The target is a DUF19 domain-containing protein from the spider Araneus ventricosus, possibly a single domain of it: MKTKLCIASLLSFLILYGDCNVSQNFNDEKVVSCYLHFLCDLHETDPVYQLVEESTDKVKVKFWEIMKEVYDAIDGQSREDFELYKVTICNYTEEGRKASVNEFASLGFEYGLAACVNPYSKLCKEGNDFIMRAAAYVKGITESDECK

The starting design is a 94-residue minibinder: SGLEEMFKEVFEALLELIKKAKDPKRKRKLELMFADGLSHFREHLIKKLKKDPGSEIIKDAIDRALEFINMLENEEGDSIEIVEEAIAVVKAVL

Modelled complex:
């Protein structure tokens, strides 16, 4: 049996594994919709902010670089800037929300590949740790009653 | 799966991105990223060979990885074919 470890970006959701889980594209859209529901309808930001804050400085730098690239209003990397991200994305149309998540995911995936061309690198290990913790969070909310 | 499985998965992901790339500058960046990954894989194989110095499979893979790196860096041949052959070599070592 082969472990299906998909190389994920330093800053990704599970849908960022490229063609990983292609047979589950519907589940990938469910994951994004669930994340946006928790963020925009339930206003749950603390767990996501904590995933970033528990990361190493280099992972944080990459996360906020992508955040600023995708969301023009974001200028810092404080808790207040994370709340501004929430307000910004949740004021988009549903299509705009999903498009911005996909753009963030795409940029994060490519940074992850660049870090992990040397699997021995510290950045690759630190990025994979972030991805595994993010995957655990997303799995938890996707399996909750709020997203069934 | 271990370190070798991670090399394989990164290489397979890069192949898919190279296939989808429409911008020649972006495609070239990805090709060079693949070559960089092969260089690290080759270093890994050299270490592995020290533990199994009679392995002709590992010796062949070390030599072929260098050839693929040079072809990608010098833009010699079809990059998709080179990348696919490189991945086949990686799989043969596993």
């Amino acid at each position: 049996m082969k472990t299906k470890l998909c190389i994920a970006s330093l800053l990704s959701f599970l849908i960022l594994y490229g063609d990983c889980n292609v047979s589950q594209n519907f589940n990938d859209e469910k994951v994004v919709s669930c994340y946006l529901h928790f963020l925009c309808d339930l206003h749950e930001t603390d767990p996501v902010y904590q995933l970033v804050e528990e990361s190493t400085d280099k992972v944080k730098v990459k996360f906020w670089e992508i955040m600023k690239e995708v969301y023009d209003a974001i200028d810092g990397q404080s808790r207040e800037d994370f709340e501004l991200y929430k307000v910004t994305i949740c004021n988009y149309t549903e299509e705009g929300r999903k498009a911005s998540v996909n753009e963030f995911a795409s940029l994060g995936f490519e940074y992850g590949l660049a870090a992990c061309v040397n699997p021995y690198s510290k950045l690759c290990k630190e990025g994979n740790d972030f991805i595994m913790r993010a995957a655990a969070y997303v799995k938890g909310i996707t399996e909750s009653d709020e997203c069934k | 799966s271990g370190l070798e499985e991670m090399f394989k998965e990164v290489f397979e992901a890069l192949l898919e991105l190279i296939k989808k790339a429409k911008d020649p500058k972006r495609k070239r960046k990805l090709e060079l990223m693949f070559a960089d990954g092969l260089s690290h894989f080759r270093e890994h194989l050299i270490k592995k060979l020290k533990k199994d110095p009679g392995s002709e499979i590992i010796k062949d893979a070390i030599d072929r990885a260098l050839e693929f790196i040079n072809m990608l860096e010098n833009e010699e041949g079809d990059s998709i074919e080179i990348v696919e052959e490189a991945i086949a070599v990686v799989k043969a070592v596993l």

The site centres on a helical stretch of the target, Phe109 to Val117, and the following loop, Asn118 to Tyr120. The binder's first helix lays Leu3, Met6 and Phe7 against the loop, and Val10, Ala13, Leu14 and Leu17 against the helix. From its second helix, Arg26 forms a salt bridge with target Glu110, Met33 and His40 meet target Val117 and its neighbours, and His44 hydrogen-bonds to target Tyr120.

All structures and binding outcomes here are computed, not measured. Each variant is made from, and compared with, the best design so far, called the template.

## Variant 1: position 16

The p.Glu16Phe variant's predicted grip on the target is no tighter or looser than before. Neither glutamate nor phenylalanine makes a lasting target contact from this first-helix position, so the ring apparently has nothing to bury itself against. The starting design remains the template.

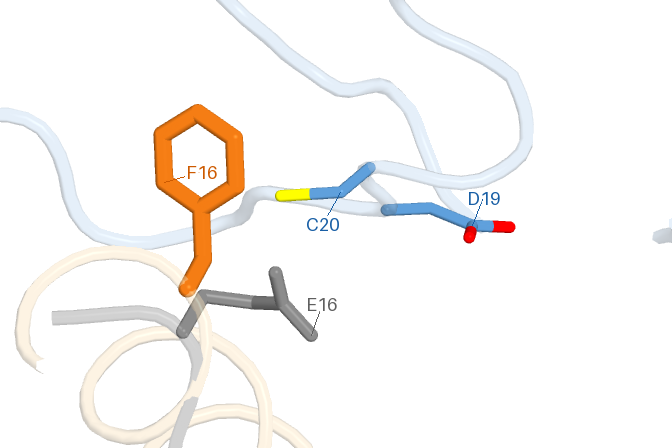
The p.Glu16Phe mutation, with the old side chain in gray, the new one in orange, and target Asp19 and Cys20 in blue. In every panel, a dashed line is a polar contact in that particular model; the discussion ignores those that don't recur across predictions.

## Variant 2: positions 9 and 13

Together, p.Glu9Gln and p.Ala13Gly push predicted binding upward. In the first helix, residue 9 loses its charge and trades a glancing contact with target Leu5 for one with Leu113. Where Ala13 rests on target Leu113, Gly13 only grazes it and Phe109. The binder shifts, bringing its Leu17 against target Glu110. The gain may reflect this reseating, though neither mutation can be credited alone. Both enter the template.

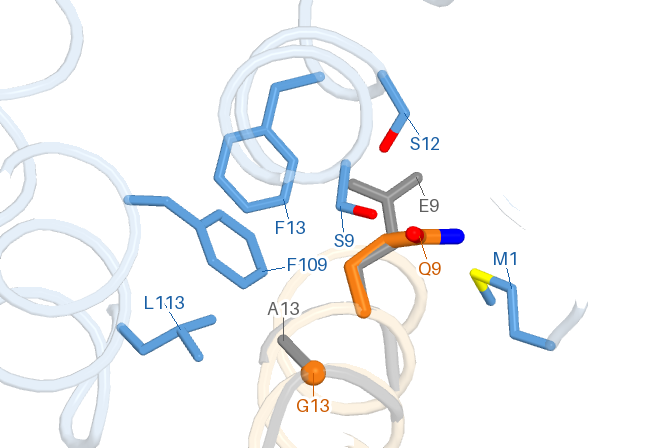
The p.Glu9Gln and p.Ala13Gly mutations, with the old binder laid onto the new pose and target residues including Phe109 and Leu113.

## Variant 3: positions 9 and 16

Given p.Gln9Ser and p.Glu16Lys, the variant is expected to equal the template in binding. Ser9 gives up glutamine's faint contact with target Leu113, and residue 16 still finds no steady partner after its charge is reversed. Although the pose moves, both positions appear peripheral. Neither mutation is kept.

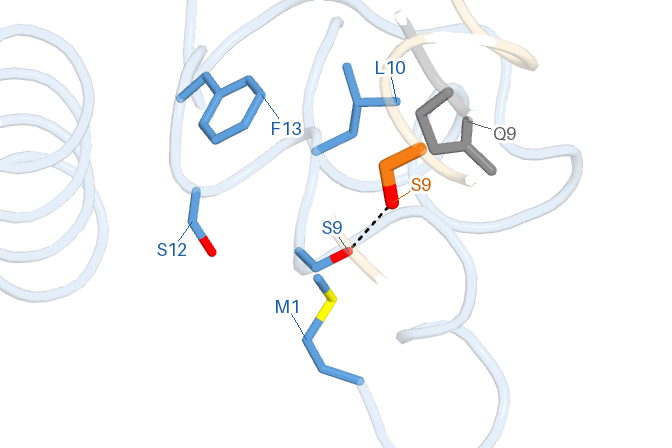
The p.Gln9Ser mutation, with target Met1, Ser9, Leu10, Ser12 and Phe13.

## Variant 4: positions 13 and 17

For the variant with p.Gly13Asp and p.Leu17Arg, modelled affinity falls sharply. Asp13 presses on target Phe109 and Leu113, which glycine only skims. Arg17 exchanges leucine's packing against target Glu110 and Leu113 for contact with Phe109 and a salt bridge to Glu110, while binder Met33 moves from target Val117 to Leu113. Stripping water from charged groups at a hydrophobic patch plausibly costs more than the bridge returns, but the two mutations are not tested separately. The template stands.

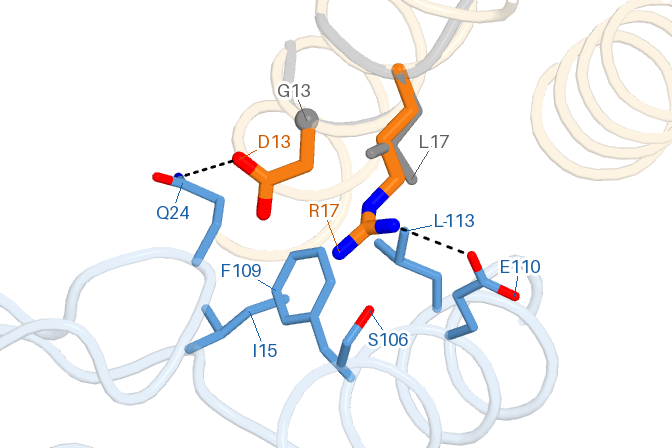
The p.Gly13Asp and p.Leu17Arg mutations, with the old binder laid onto the new pose and target residues including Phe109, Glu110 and Leu113.

## Variant 5: position 68

Carrying p.Phe68Gly, the binder is predicted to attach with equal firmness. This third-helix position has no lasting target contact in either form, although binder Leu3 loses its packing against target Pro119. Unchanged predicted binding says little about whether the fold tolerates losing a large side chain. The mutation is set aside.

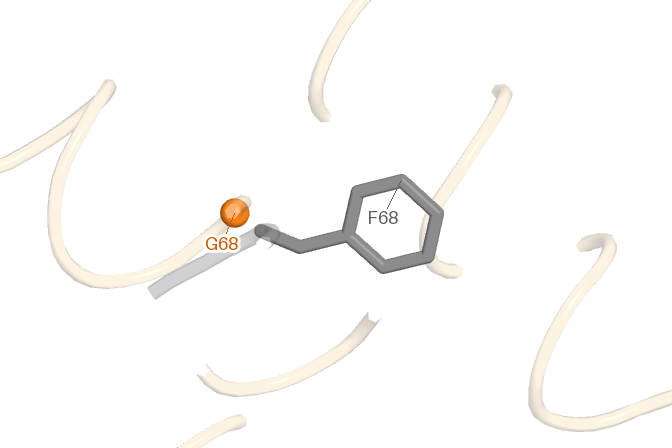
The p.Phe68Gly mutation, with no target residue close enough to be drawn.

## Variant 6: position 26

The p.Arg26Val variant's computed grip is far looser than before. Arg26 pairs with target Glu110 in the template, whereas the variant cannot be placed reliably on the target, leaving its contacts unknown. Short, nonpolar valine can offer a carboxylate neither charge nor a hydrogen bond, which suggests that a polar partner here helps anchor the second helix. Arg26 stays.

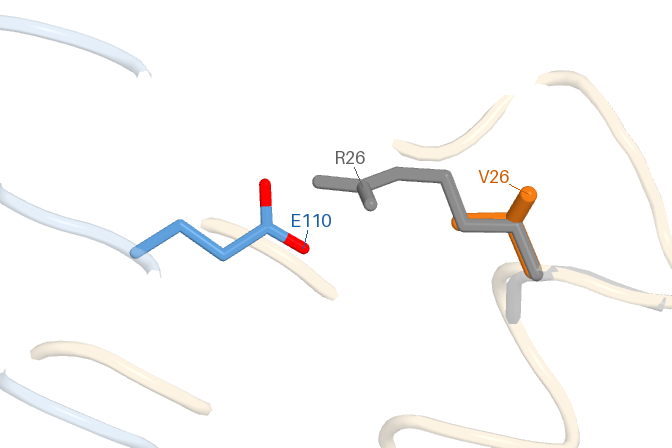
The p.Arg26Val variant laid onto the earlier design's pose, with target Glu110.

## Variant 7: position 6

In effect, p.Met6Gln moves predicted binding in neither direction. Met6 lies against target Cys116 and Pro119, while the more polar glutamine only brushes target Pro119 and Asn128. The methionine's packing therefore seems dispensable, but the template is unchanged.

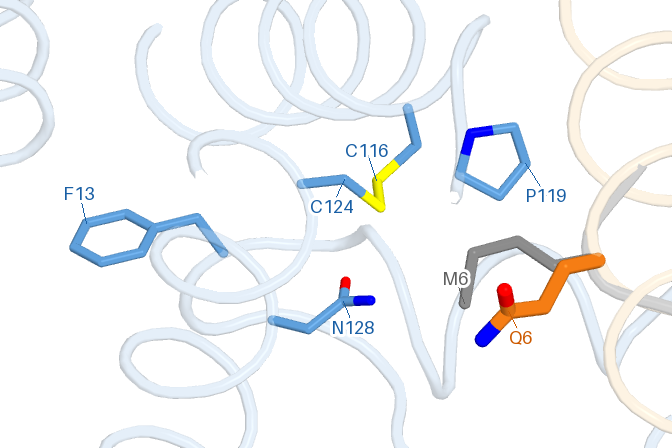
The p.Met6Gln mutation, with target residues including Cys116, Pro119 and Asn128.

## Variant 8: position 37

Given p.Gly37Ser, the variant is expected to match the template in binding. Gly37, in the second helix, scarcely reaches target Val117; serine packs against it and hydrogen-bonds to its backbone. Binder Val10 loses contact with that same valine, however, so gain and loss may cancel. Glycine is retained.

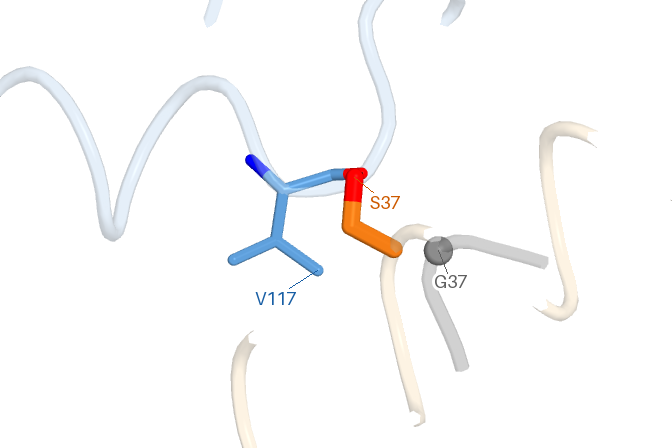
The p.Gly37Ser mutation, with target Val117.

## Variant 9: positions 3 and 7

With p.Leu3Met and p.Phe7Tyr, computed affinity stays level. Met3 covers target Pro119 and Tyr120 as leucine does, and Tyr7 replaces phenylalanine against target Pro119. These conservative exchanges appear to present the loop with much the same nonpolar surface, and neither is carried forward.

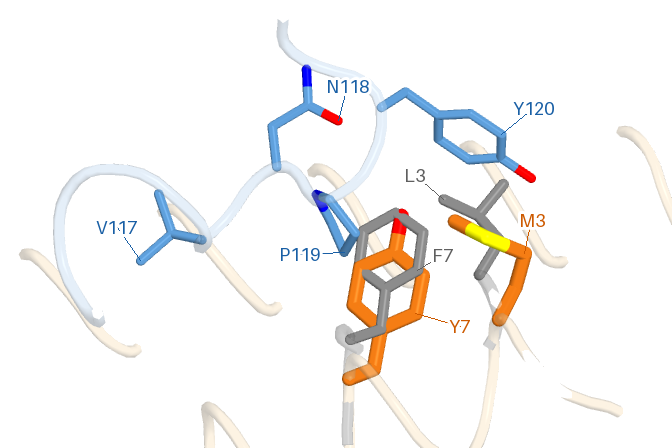
The p.Leu3Met and p.Phe7Tyr mutations, with target Val117, Asn118, Pro119 and Tyr120.

## Variant 10: position 14

Carrying p.Leu14Met, the binder is predicted to attach much less firmly. Both side chains meet target Leu113, while binder Met33 loses its contact with target Val117. The contacts do not explain so large a drop, though branched leucine may fit here better than the longer, more flexible methionine. The template keeps Leu14.

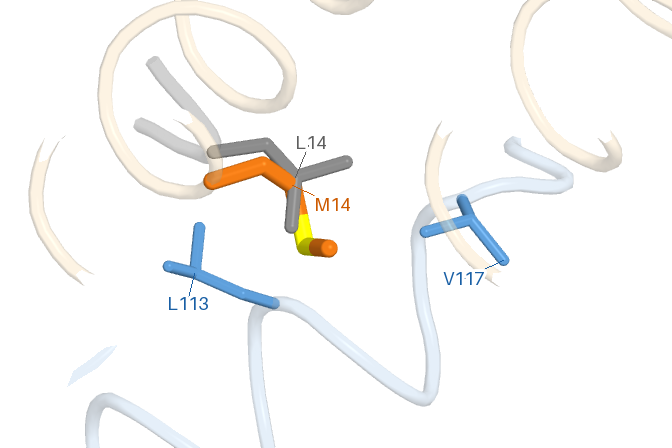
The p.Leu14Met mutation, with target Leu113 and Val117.

## Variant 11: positions 37 and 40

With p.Gly37Ser and p.His40Tyr, the modelled grip is neither tighter nor looser. Ser37 again packs against target Val117 and bonds to its backbone, and binder Val10 again loses that residue. Tyr40 keeps histidine's contact with target Asn118 and also reaches Val117. Since serine alone is also neutral, the larger ring seems to add little. Neither mutation is adopted.

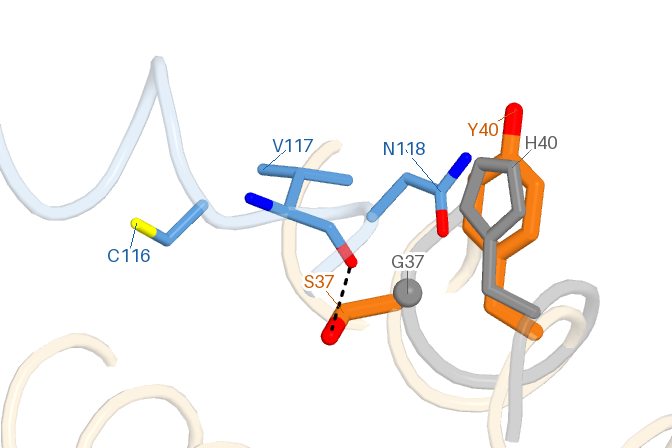
The p.Gly37Ser and p.His40Tyr mutations, with target Cys116, Val117 and Asn118.

## Variant 12: positions 3 and 37

Together, p.Leu3Met and p.Gly37Val push predicted binding steeply downward. Met3 preserves the contacts with target Pro119 and Tyr120, and Val37 bears on target Val117, which glycine hardly reaches. The binder shifts, its Val10 leaving target Cys116 and Val117 and its Leu17 leaving target Glu110. Because Met3 is tolerated alongside Tyr7, a wedging effect of the branched valine is the likelier cause, although it is not isolated. Both mutations are discarded.

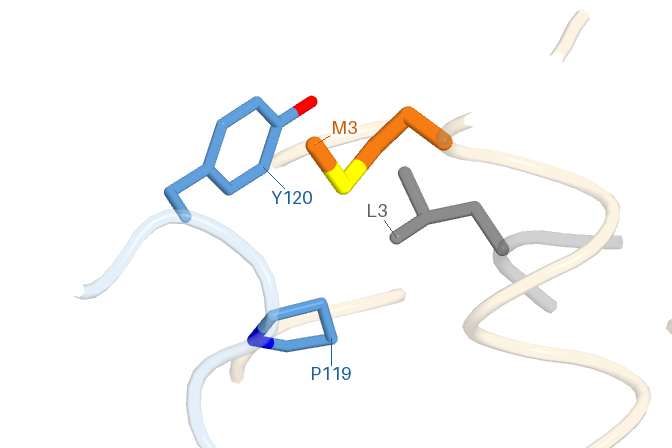
The p.Leu3Met mutation, with target Pro119 and Tyr120.

## Variant 13: position 26

Given p.Arg26His, the variant is expected to surpass the template in binding. The salt bridge to target Glu110 gives way to a hydrogen bond and packing against the same residue. Binder Leu30 also settles onto that glutamate, while binder Met33 loses target Val117. The compact ring may allow a closer fit while supplying the polar partner that valine cannot. His26 joins the template.

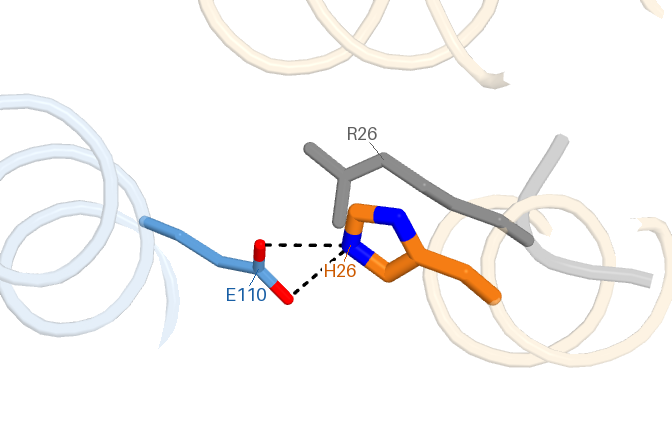
The p.Arg26His mutation, with target Glu110.

## Variant 14: position 3

For the p.Leu3Tyr variant, predicted affinity rises relative to the template. Tyrosine meets the same target residues as leucine, Pro119 and Tyr120, so no new partner explains the gain. Its flat ring may cover the proline and tyrosine rings better than leucine or methionine can. Tyr3 is carried forward.

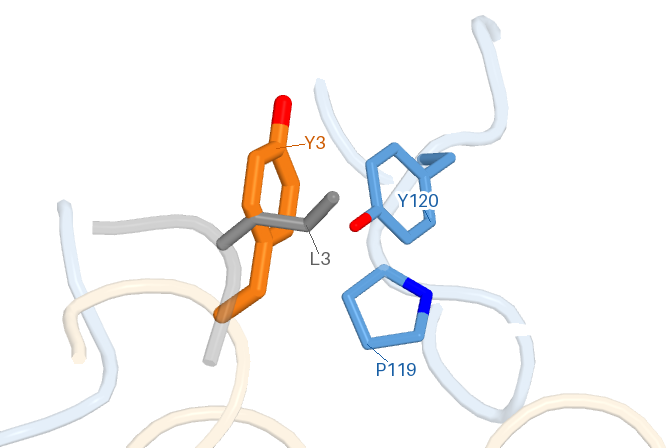
The p.Leu3Tyr mutation, with target Pro119 and Tyr120.

## Variant 15: position 30

Carrying p.Leu30Lys, the binder is expected to attach less firmly. Lysine replaces leucine's packing against target Glu110 with a salt bridge, but binder His26 loses both its hydrogen bond and its packing there. The pose changes, and target Val117 gains binder Asp36 while losing binder Val10. Lysine seems to compete with histidine for the carboxylate, displacing a more favourable arrangement. Leu30 remains.

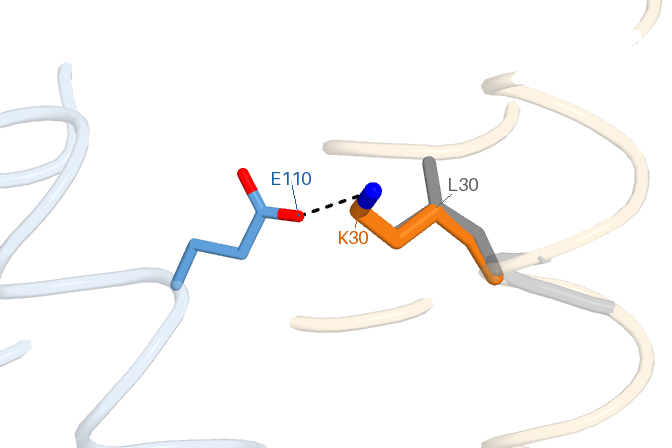
The p.Leu30Lys mutation and target Glu110, with the old binder laid onto the new pose.

## Variant 16: position 17

The p.Leu17Ile variant's predicted grip is about as tight as before. Isoleucine keeps leucine's contacts with target Phe109, Glu110 and Leu113, and binder Met33 regains target Val117. Either branched hydrophobic side chain appears to suit this position, and the template is unchanged.

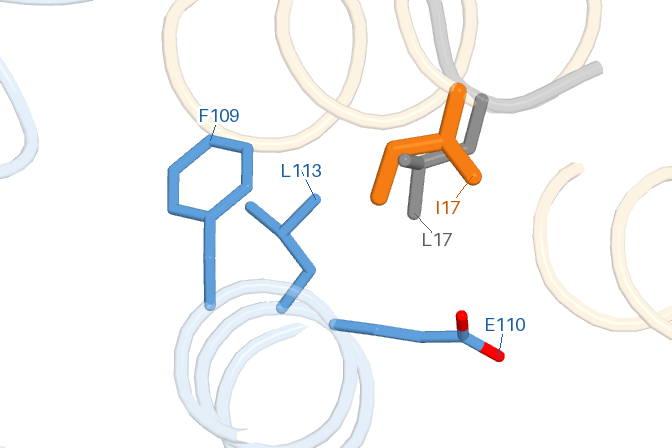
The p.Leu17Ile mutation, with target Phe109, Glu110 and Leu113.

## The resulting design and the target's preferences

The best design is variant 14, which carries p.Leu3Tyr, p.Glu9Gln, p.Ala13Gly and p.Arg26His. It is predicted to bind far better than the starting design, through a confidently modelled interface.

Its sequence is: SGYEEMFKQVFEGLLELIKKAKDPKHKRKLELMFADGLSHFREHLIKKLKKDPGSEIIKDAIDRALEFINMLENEEGDSIEIVEEAIAVVKAVL

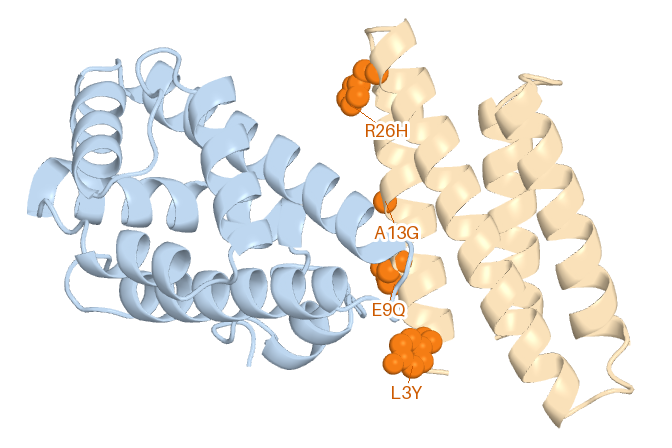
The whole final complex, with the target in pale blue, the binder in pale orange, and side chains that differ from the start as orange spheres.

The predictions favour a binder whose first helix presents a closely fitted hydrophobic face. Binder Val10, Leu14 and Leu17 gather around target Leu113; position 14 strongly prefers leucine to methionine, whereas position 17 also accepts isoleucine. Gln9 and Gly13 are favoured as a pair. At the target's Pro119 and Tyr120, tyrosine is the preferred residue among those tried at binder position 3, accompanied by binder Met6, Phe7 and the hydrogen-bonding His44. Target Glu110 is best served by a compact hydrogen-bonding partner, binder His26, with nonpolar Leu30 alongside.

The changes tried at binder positions 6, 7, 16, 40 and 68 come with little predicted effect. The predictions disfavour charging positions 13 and 17 together, placing valine at 26, introducing a competing lysine at 30 and, probably, adding branched bulk at 37. A new salt bridge or hydrogen bond does not by itself improve predicted binding, and has to be weighed against the packing it displaces.